The target was a cyclic nucleotide-binding domain-containing protein from Verrucomicrobiota, with the sequence: MEKSSDSHCPSCDDALWAKLTLFAELNRDELQTLLHQSSREQFAAGAKIVSYGDEGYCMYVILRGSARVTVPSPEGEVELAVLKAGDFFGEVALVDDGPRTADVTALEDCELLCITRMTLGVLAGLQPGAAIHLLASIGRALVARLRVGHRKYMDLLSHPA

The starting design was a 63-residue minibinder of three helices: MSRKEIIKFFFSLVKFLAEALGDDDFLDEAEDIFEEYEDADDEGIEEFLEEVLRLLERFARRR

Co-folded model of the target and the binder:
Amino acid sequence: MEKSSDSHCPSCDDALWAKLTLFAELNRDELQTLLHQSSREQFAAGAKIVSYGDEGYCMYVILRGSARVTVPSPEGEVELAVLKAGDFFGEVALVDDGPRTADVTALEDCELLCITRMTLGVLAGLQPGAAIHLLASIGRALVARLRVGHRKYMDLLSHPA
Amino acid sequence: MSRKEIIKFFFSLVKFLAEALGDDDFLDEAEDIFEEYEDADDEGIEEFLEEVLRLLERFARRR
Repeated sequence: MEKSSDSHCPSCDDALWAKLTLFAELNRDELQTLLHQSSREQFAAGAKIVSYGDEGYCMYVILRGSARVTVPSPEGEVELAVLKAGDFFGEVALVDDGPRTADVTALEDCELLCITRMTLGVLAGLQPGAAIHLLASIGRALVARLRVGHRKYMDLLSHPA
Repeated sequence: MSRKEIIKFFFSLVKFLAEALGDDDFLDEAEDIFEEYEDADDEGIEEFLEEVLRLLERFARRR
């Protein structure tokens, strides 16, 4: 595992994360630029990555691991989603200064990419194609989330048994 | 996120990029697209995304 003398090989990083859905539309140069302009954060299993009500400045992309999205309610925590590598959360922070609207907790050890509004601005200046393809990937993911929610609703209305 | 929230999200990001690059023509074109799709239904959101992507690609080529 640590046998590689060049542990920061760009092609190794590209191959590992190029498989993630969010990065699928980025070519290798674009992905490398995004990774270089973004910060990485690690969270241990059980750690709270974002807390409901806190201010947040970045969108997180899960590079490795999984996380659970919950909201508080009078009857306790309500789970909204489980996110895996390639999924993102907190994207609203890119456009809105408001507080986080959910808790996100690591289910296992996680490595995350933190993308800020400044990250996007720098990316657009250095390599506009990377910014375009990242926005395209986010957009397609959000549309896909919308369609899954709609299909679940239609399934509930049809004959389940 | 609702389709309206997705459209507003993209408008805000595209506006930010246009302002970061100082390109008023790009901003104007983006505003025209967002006005056209402000009340889009589920089918319209995919058309909206395609239009935004075309605009972004044209802009990237000019830079």

The site was almost entirely helical. Target residues L94, V95, L120, I132, L135, I138, L142 and V143 formed a hydrophobic surface, bordered by acidic E91 and D96 and basic R117, R140 and R147. The starting binder met it mainly through helices 1 and 3. All structures and outcomes were computed rather than measured, with each effect reflecting how a prediction rated the interface.

## Round 1: position 10

The first swap was F to M at position 10 in helix 1, where the ring lay against target L135 and G139. Predicted affinity increased, and the variant became the reference, the design on which further swaps were made. M10 kept only the contact with G139. A flexible chain may fit this glycine surface better than a rigid ring, though the contacts alone did not explain the gain.

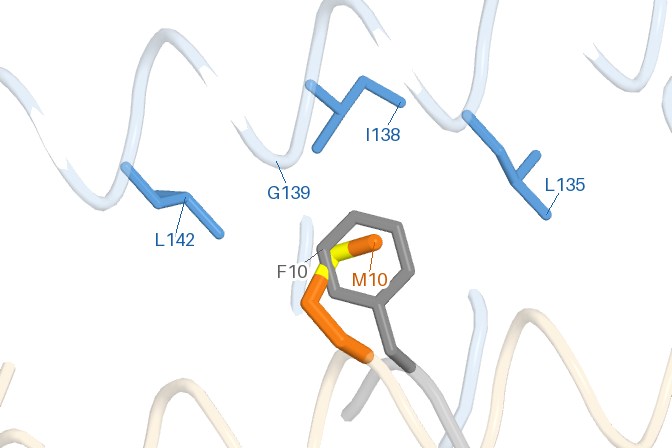
F to M at position 10 near target L135 and G139, with the old side chain gray, the new orange and target residues blue. Here and below, any dashes link polar atoms that lie close in one sampled model; the text goes by what most predictions agree on, which may be fewer bonds.

## Round 2: positions 8, 42 and 63

The swaps were K to R at position 8, D to G at 42 and R to Y at 63. K8 had no stable target contact, while loop residues D42 and R63 grazed target H150 and met P128, respectively. The set ranked better and was kept. Y63 stayed on P128, R8 and G42 had no lasting partner, and binder F26 and A60 gained target I132 and H133. No single swap could be credited.

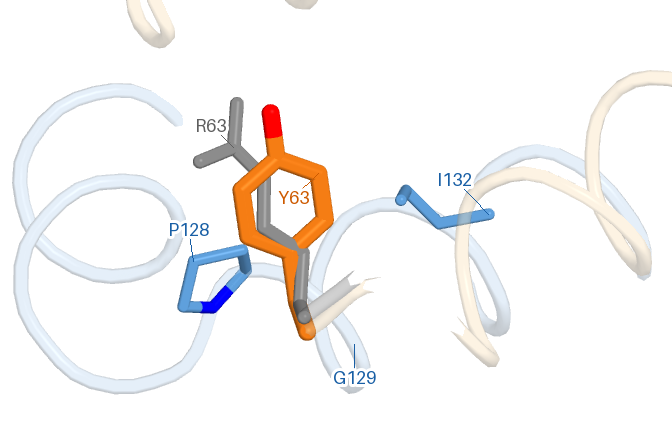
R to Y at position 63 beside target P128, G129 and I132.

## Round 3: positions 12 and 53

S to R at position 12 accompanied L to I at 53. S12 had touched target V95, and L53, in helix 3, target A136 and R140. The calculation favored the pair, which entered the reference. R12 retained V95, I53 traded A136 for G139, and binder L21 reached target I132. Contacts were both gained and lost elsewhere, suggesting that the helices had settled differently.

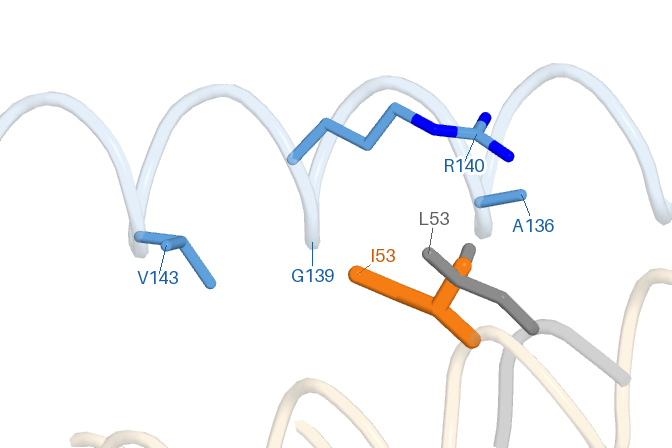
L to I at position 53 with target A136, G139 and R140.

## Round 4: positions 1, 9 and 53

This round combined M to F at position 1, F to Y at 9 and I to V at 53. M1 had met target E91 and V92, F9 those residues plus V95, I138 and L142, and I53 target G139 and R140. Predicted binding was much weaker. V53 held its partners, but F1 lost E91 and Y9 kept only V92 and V95. The added hydroxyl may have suited this largely nonpolar pocket poorly.

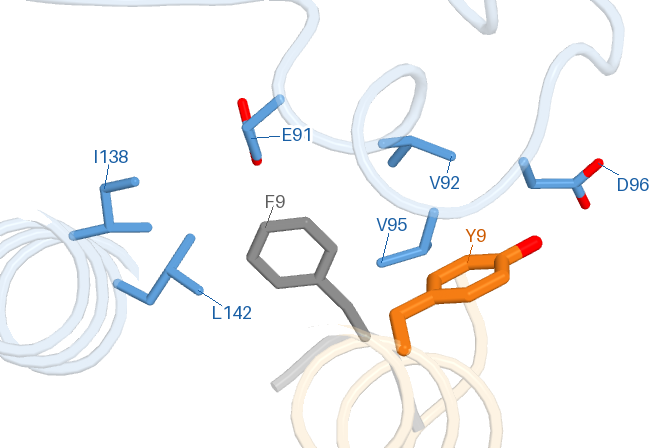
F to Y at position 9 among target V92, V95, I138 and L142.

## Round 5: positions 3, 16 and 60

The swaps were R to Q at position 3, F to M at 16 and A to Y at 60. R3 had brushed target L146 and R151, F16 covered target R117, L120 and G121, and A60 faced target I132 and H133. The variant ranked far worse. Y60 gained a hydrogen bond to target E30, while M16 left L120 and G121 for V95. Losing the broad aromatic face was one plausible cost.

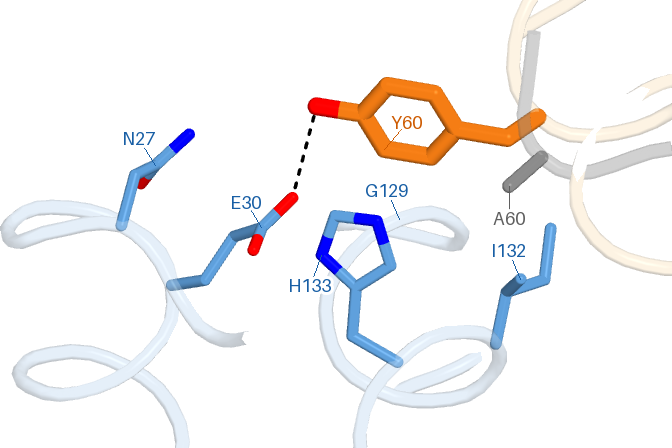
A to Y at position 60 near target E30, I132 and H133.

## Round 6: positions 13, 49 and 60

L to M at position 13 came with L to R at 49 and A to V at 60. L13 had contacted target L94, V95 and L135, L49 target L142 and V143, and A60 target I132 and H133. The calculation strongly disfavored the set. M13 and V60 preserved their contacts, whereas R49 lost L142 and approached target R147, so charge repulsion probably contributed.

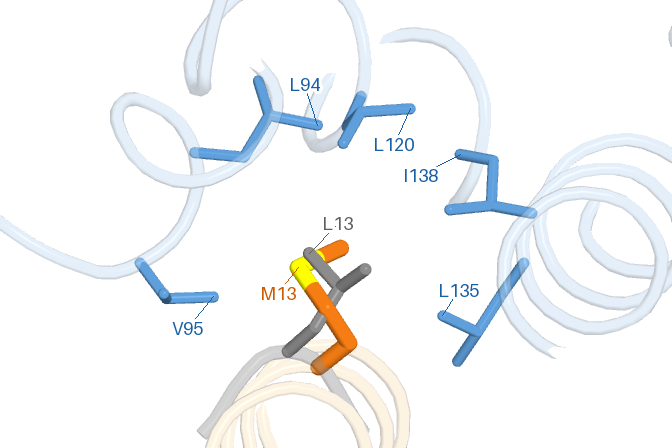
L to M at position 13 among target L94, V95, L120 and L135.

## Round 7: positions 3 and 26

R to Y at position 3 was paired with F to W at 26. R3 had skimmed target L146 and R151, and F26, in helix 2, rested on target I132. Predicted affinity decreased sharply. Y3 lay against L146 and W26 against I132, but binder L21 lost I132. The larger indole may have crowded this patch.

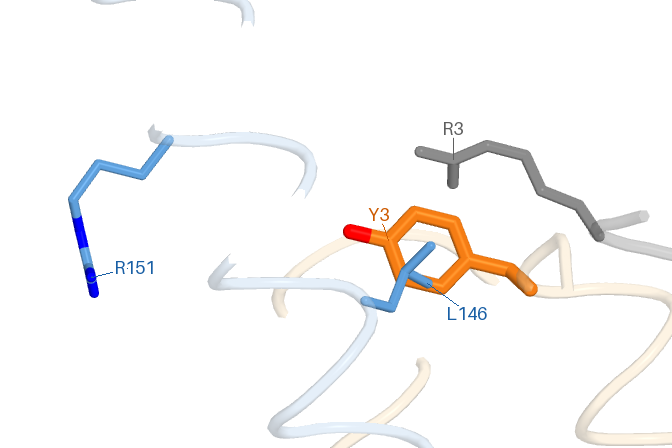
R to Y at position 3 beside target L146 and R151.

## Round 8: positions 10 and 13

The swaps were M to F at position 10, which had touched target G139 and L142, and L to I at 13, which had touched target L94, V95 and L135. The pair was expected to hurt binding substantially. F10 added target I138 and I13 added target L120, but binder F9 lost L142. Extra contacts did not mean a better fit, and the result agreed with the preference for methionine in round 1.

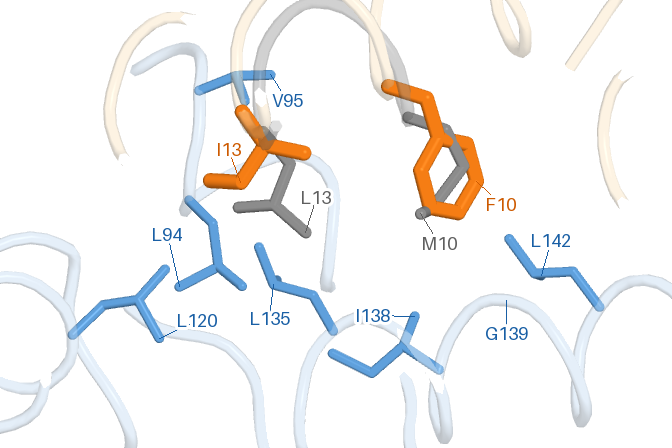
L to I at position 13 and M to F at 10, with target L94, L135, I138 and L142.

## Round 9: positions 3, 13 and 16

This round made R to E at position 3, L to Q at 13 and F to V at 16. R3 had lightly touched target L146 and R151, while L13 and F16 spanned target L94, V95, L135, R117, L120 and G121. The design ranked far worse. E3 had no stable contact, V16 only grazed G121, and Q13 hydrogen-bonded to the L94 backbone. That bond probably could not offset the lost hydrophobic packing.

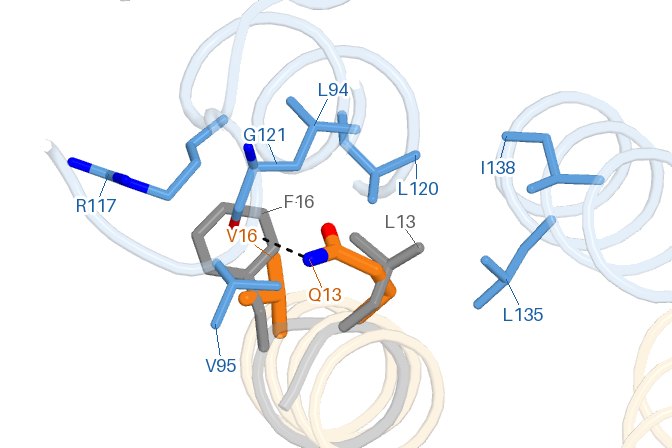
L to Q at position 13 and F to V at 16, near target L94, L120 and G121.

## Round 10: positions 3, 21 and 49

R to Q at position 3 joined L to A at both 21 and 49. R3 had been at the fringe by target L146, L21 against target A124, P128 and I132, and L49 against target L142 and V143. Predicted binding was far weaker. A21 lost contact, and Q3 and A49 scarcely reached the target. The alanines likely left hydrophobic surface uncovered.

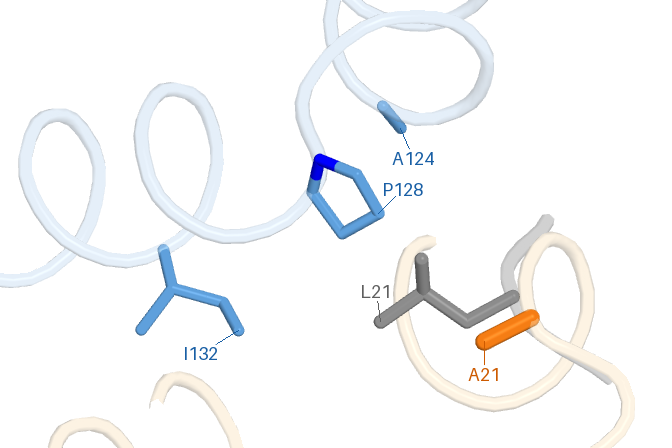
L to A at position 21 with target A124, P128 and I132.

## Round 11: position 50

The only swap was E to D at position 50, whose glutamate formed a salt bridge from helix 3 to target R147. Predicted affinity decreased. D50 made no persistent target contact. With the same charge but one methylene fewer, aspartate was apparently too short to hold the arginine.

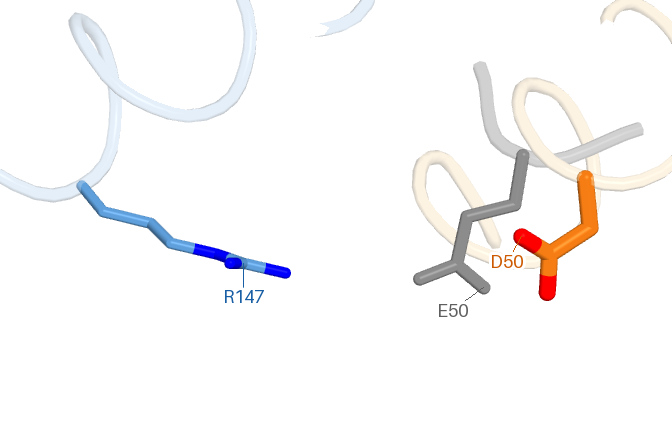
E to D at position 50 beside target R147.

## Round 12: positions 10, 46 and 49

The swaps were M to L at position 10, E to K at 46 and L to R at 49. M10 and L49 had covered target G139, L142 and V143, and E46 had formed a salt bridge with target R147. The combination was heavily disfavored by the calculation. L10 hardly met G139, K46 disengaged, R49 sat near R147, and binder E50 lost its bridge too. Placing positive charges opposite an arginine was a likely cause.

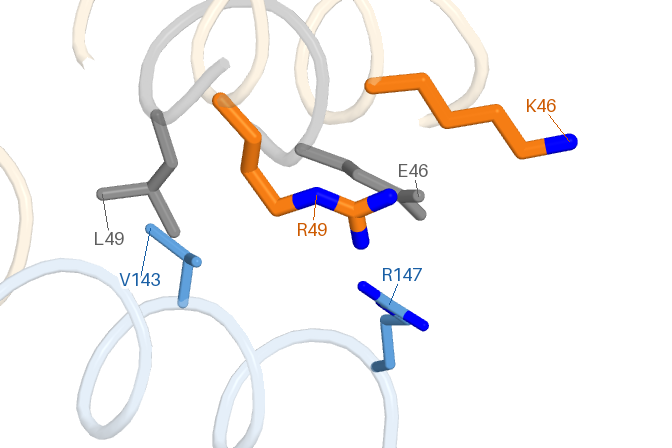
L to R at position 49 and E to K at 46 near target V143 and R147, with the old binder superposed on the new pose.

## Round 13: positions 12, 13 and 49

R to K at position 12 came with L to I at 13 and L to D at 49. R12 had contacted target V95, L13 target L94, V95 and L135, and L49 target L142 and V143. The variant ranked much worse, despite new salt bridges from K12 to target D96 and D49 to target R147. D49 lost L142, and the β-branched I13 may have fitted less well against the same partners.

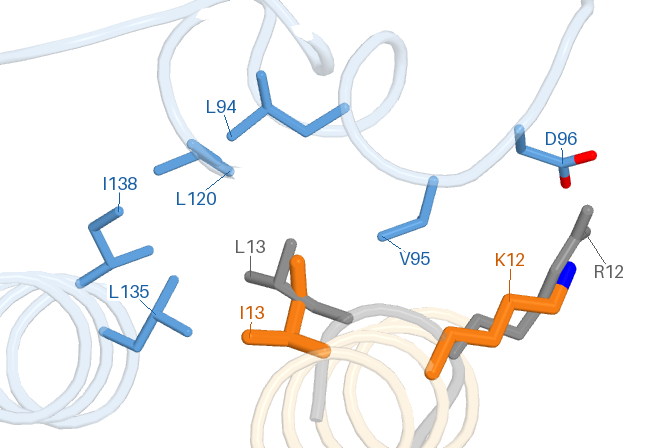
L to I at position 13 and R to K at 12, with target V95, D96 and L135.

## Round 14: positions 3, 13 and 46

The swaps were R to W at position 3, L to N at 13 and E to N at 46. R3 had grazed target L146 and R151, L13 met target L94, V95 and L135, and E46 target V143 and R147. Predicted affinity decreased greatly. W3 rested on L146, N13 retained only L135, and N46 replaced the R147 salt bridge with a hydrogen bond. Lost nonpolar contact and lost charge pairing could both have contributed.

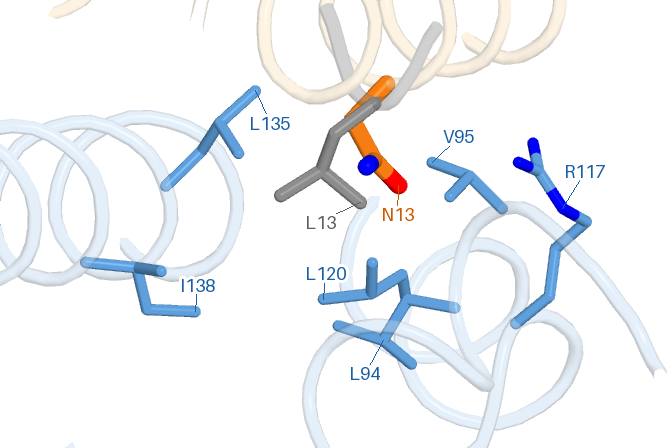
L to N at position 13 among target L94, V95 and L135.

## Round 15: positions 11, 26 and 45

This round combined F to Y at position 11, F to M at 26 and I to A at 45. F11 had no stable target contact, F26 lay on target I132, and I45 brushed target L146. Predicted binding was stronger, and this design replaced the round 3 reference. The swapped positions kept the same contacts, but binder M10 moved from target L142 to L135, and L13 gained target I138. The benefit may have come indirectly, through repacking.

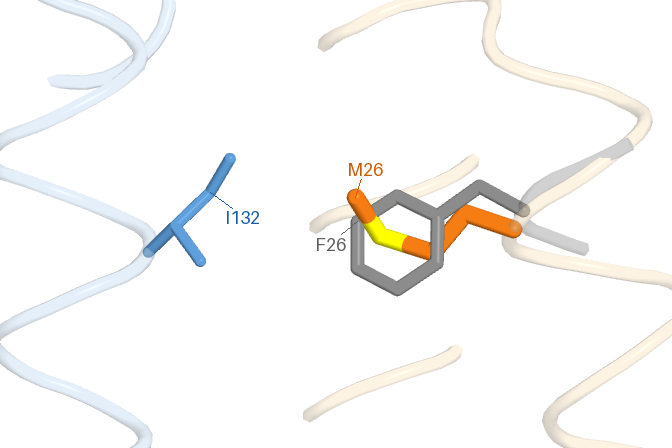
F to M at position 26 beside target I132.

## Round 16: positions 1 and 56

M to R at position 1 accompanied L to R at 56. M1 had touched target E91 and V92, and L56 target I132, L135 and A136. The pair ranked far worse and was dropped. R1 exchanged its contacts for a hydrogen bond to target T101. R56 formed a salt bridge with target E25 but lost L135 and neared target R140. The polar gains probably did not repay the lost packing and added repulsion.

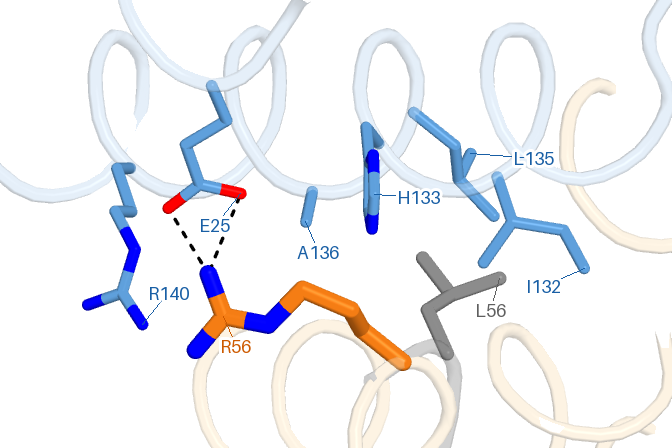
L to R at position 56 with target E25, I132, L135 and R140.

## Final design and site preferences

The best design came from round 15, retained the swaps of rounds 1 to 3, and ranked far better than the start, with a confidently predicted interface: MSRKEIIRFMYRLVKFLAEALGDDDMLDEAEDIFEEYEDADGEGAEEFLEEVIRLLERFARRY

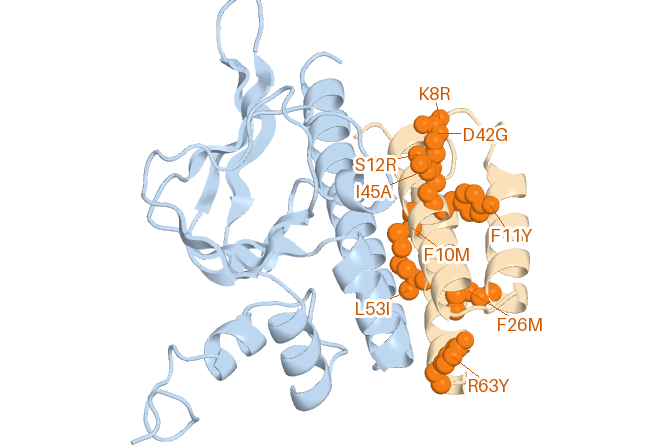
The final complex, with the target pale blue, the binder pale orange and side chains that differ from the start as orange spheres.

The predictions favored a continuous hydrophobic face on binder helix 1: F9 against target V92, V95 and L142, flexible M10 over target G139, L13 between target L94 and L135, aromatic F16 over target L120 and G121, and L21 by target P128 and I132. Aliphatic L49, I53 and L56 extended this face along helix 3, and binder M26, A60 and Y63 surrounded target I132. At the basic edge, the favored side chains were glutamates, with binder E46 and E50 pairing with target R147 and binder E57 with target R140.

The predictions disfavored designs that shrank the hydrophobic anchors or made them polar, enlarged positions 26 or 60, shortened the acid at 50, or placed positive charge near target R140 or R147. Every design that replaced binder L13 ranked far worse, although only positions 10 and 50 were tested alone. New hydrogen bonds and salt bridges did not rescue designs that gave up central nonpolar contacts.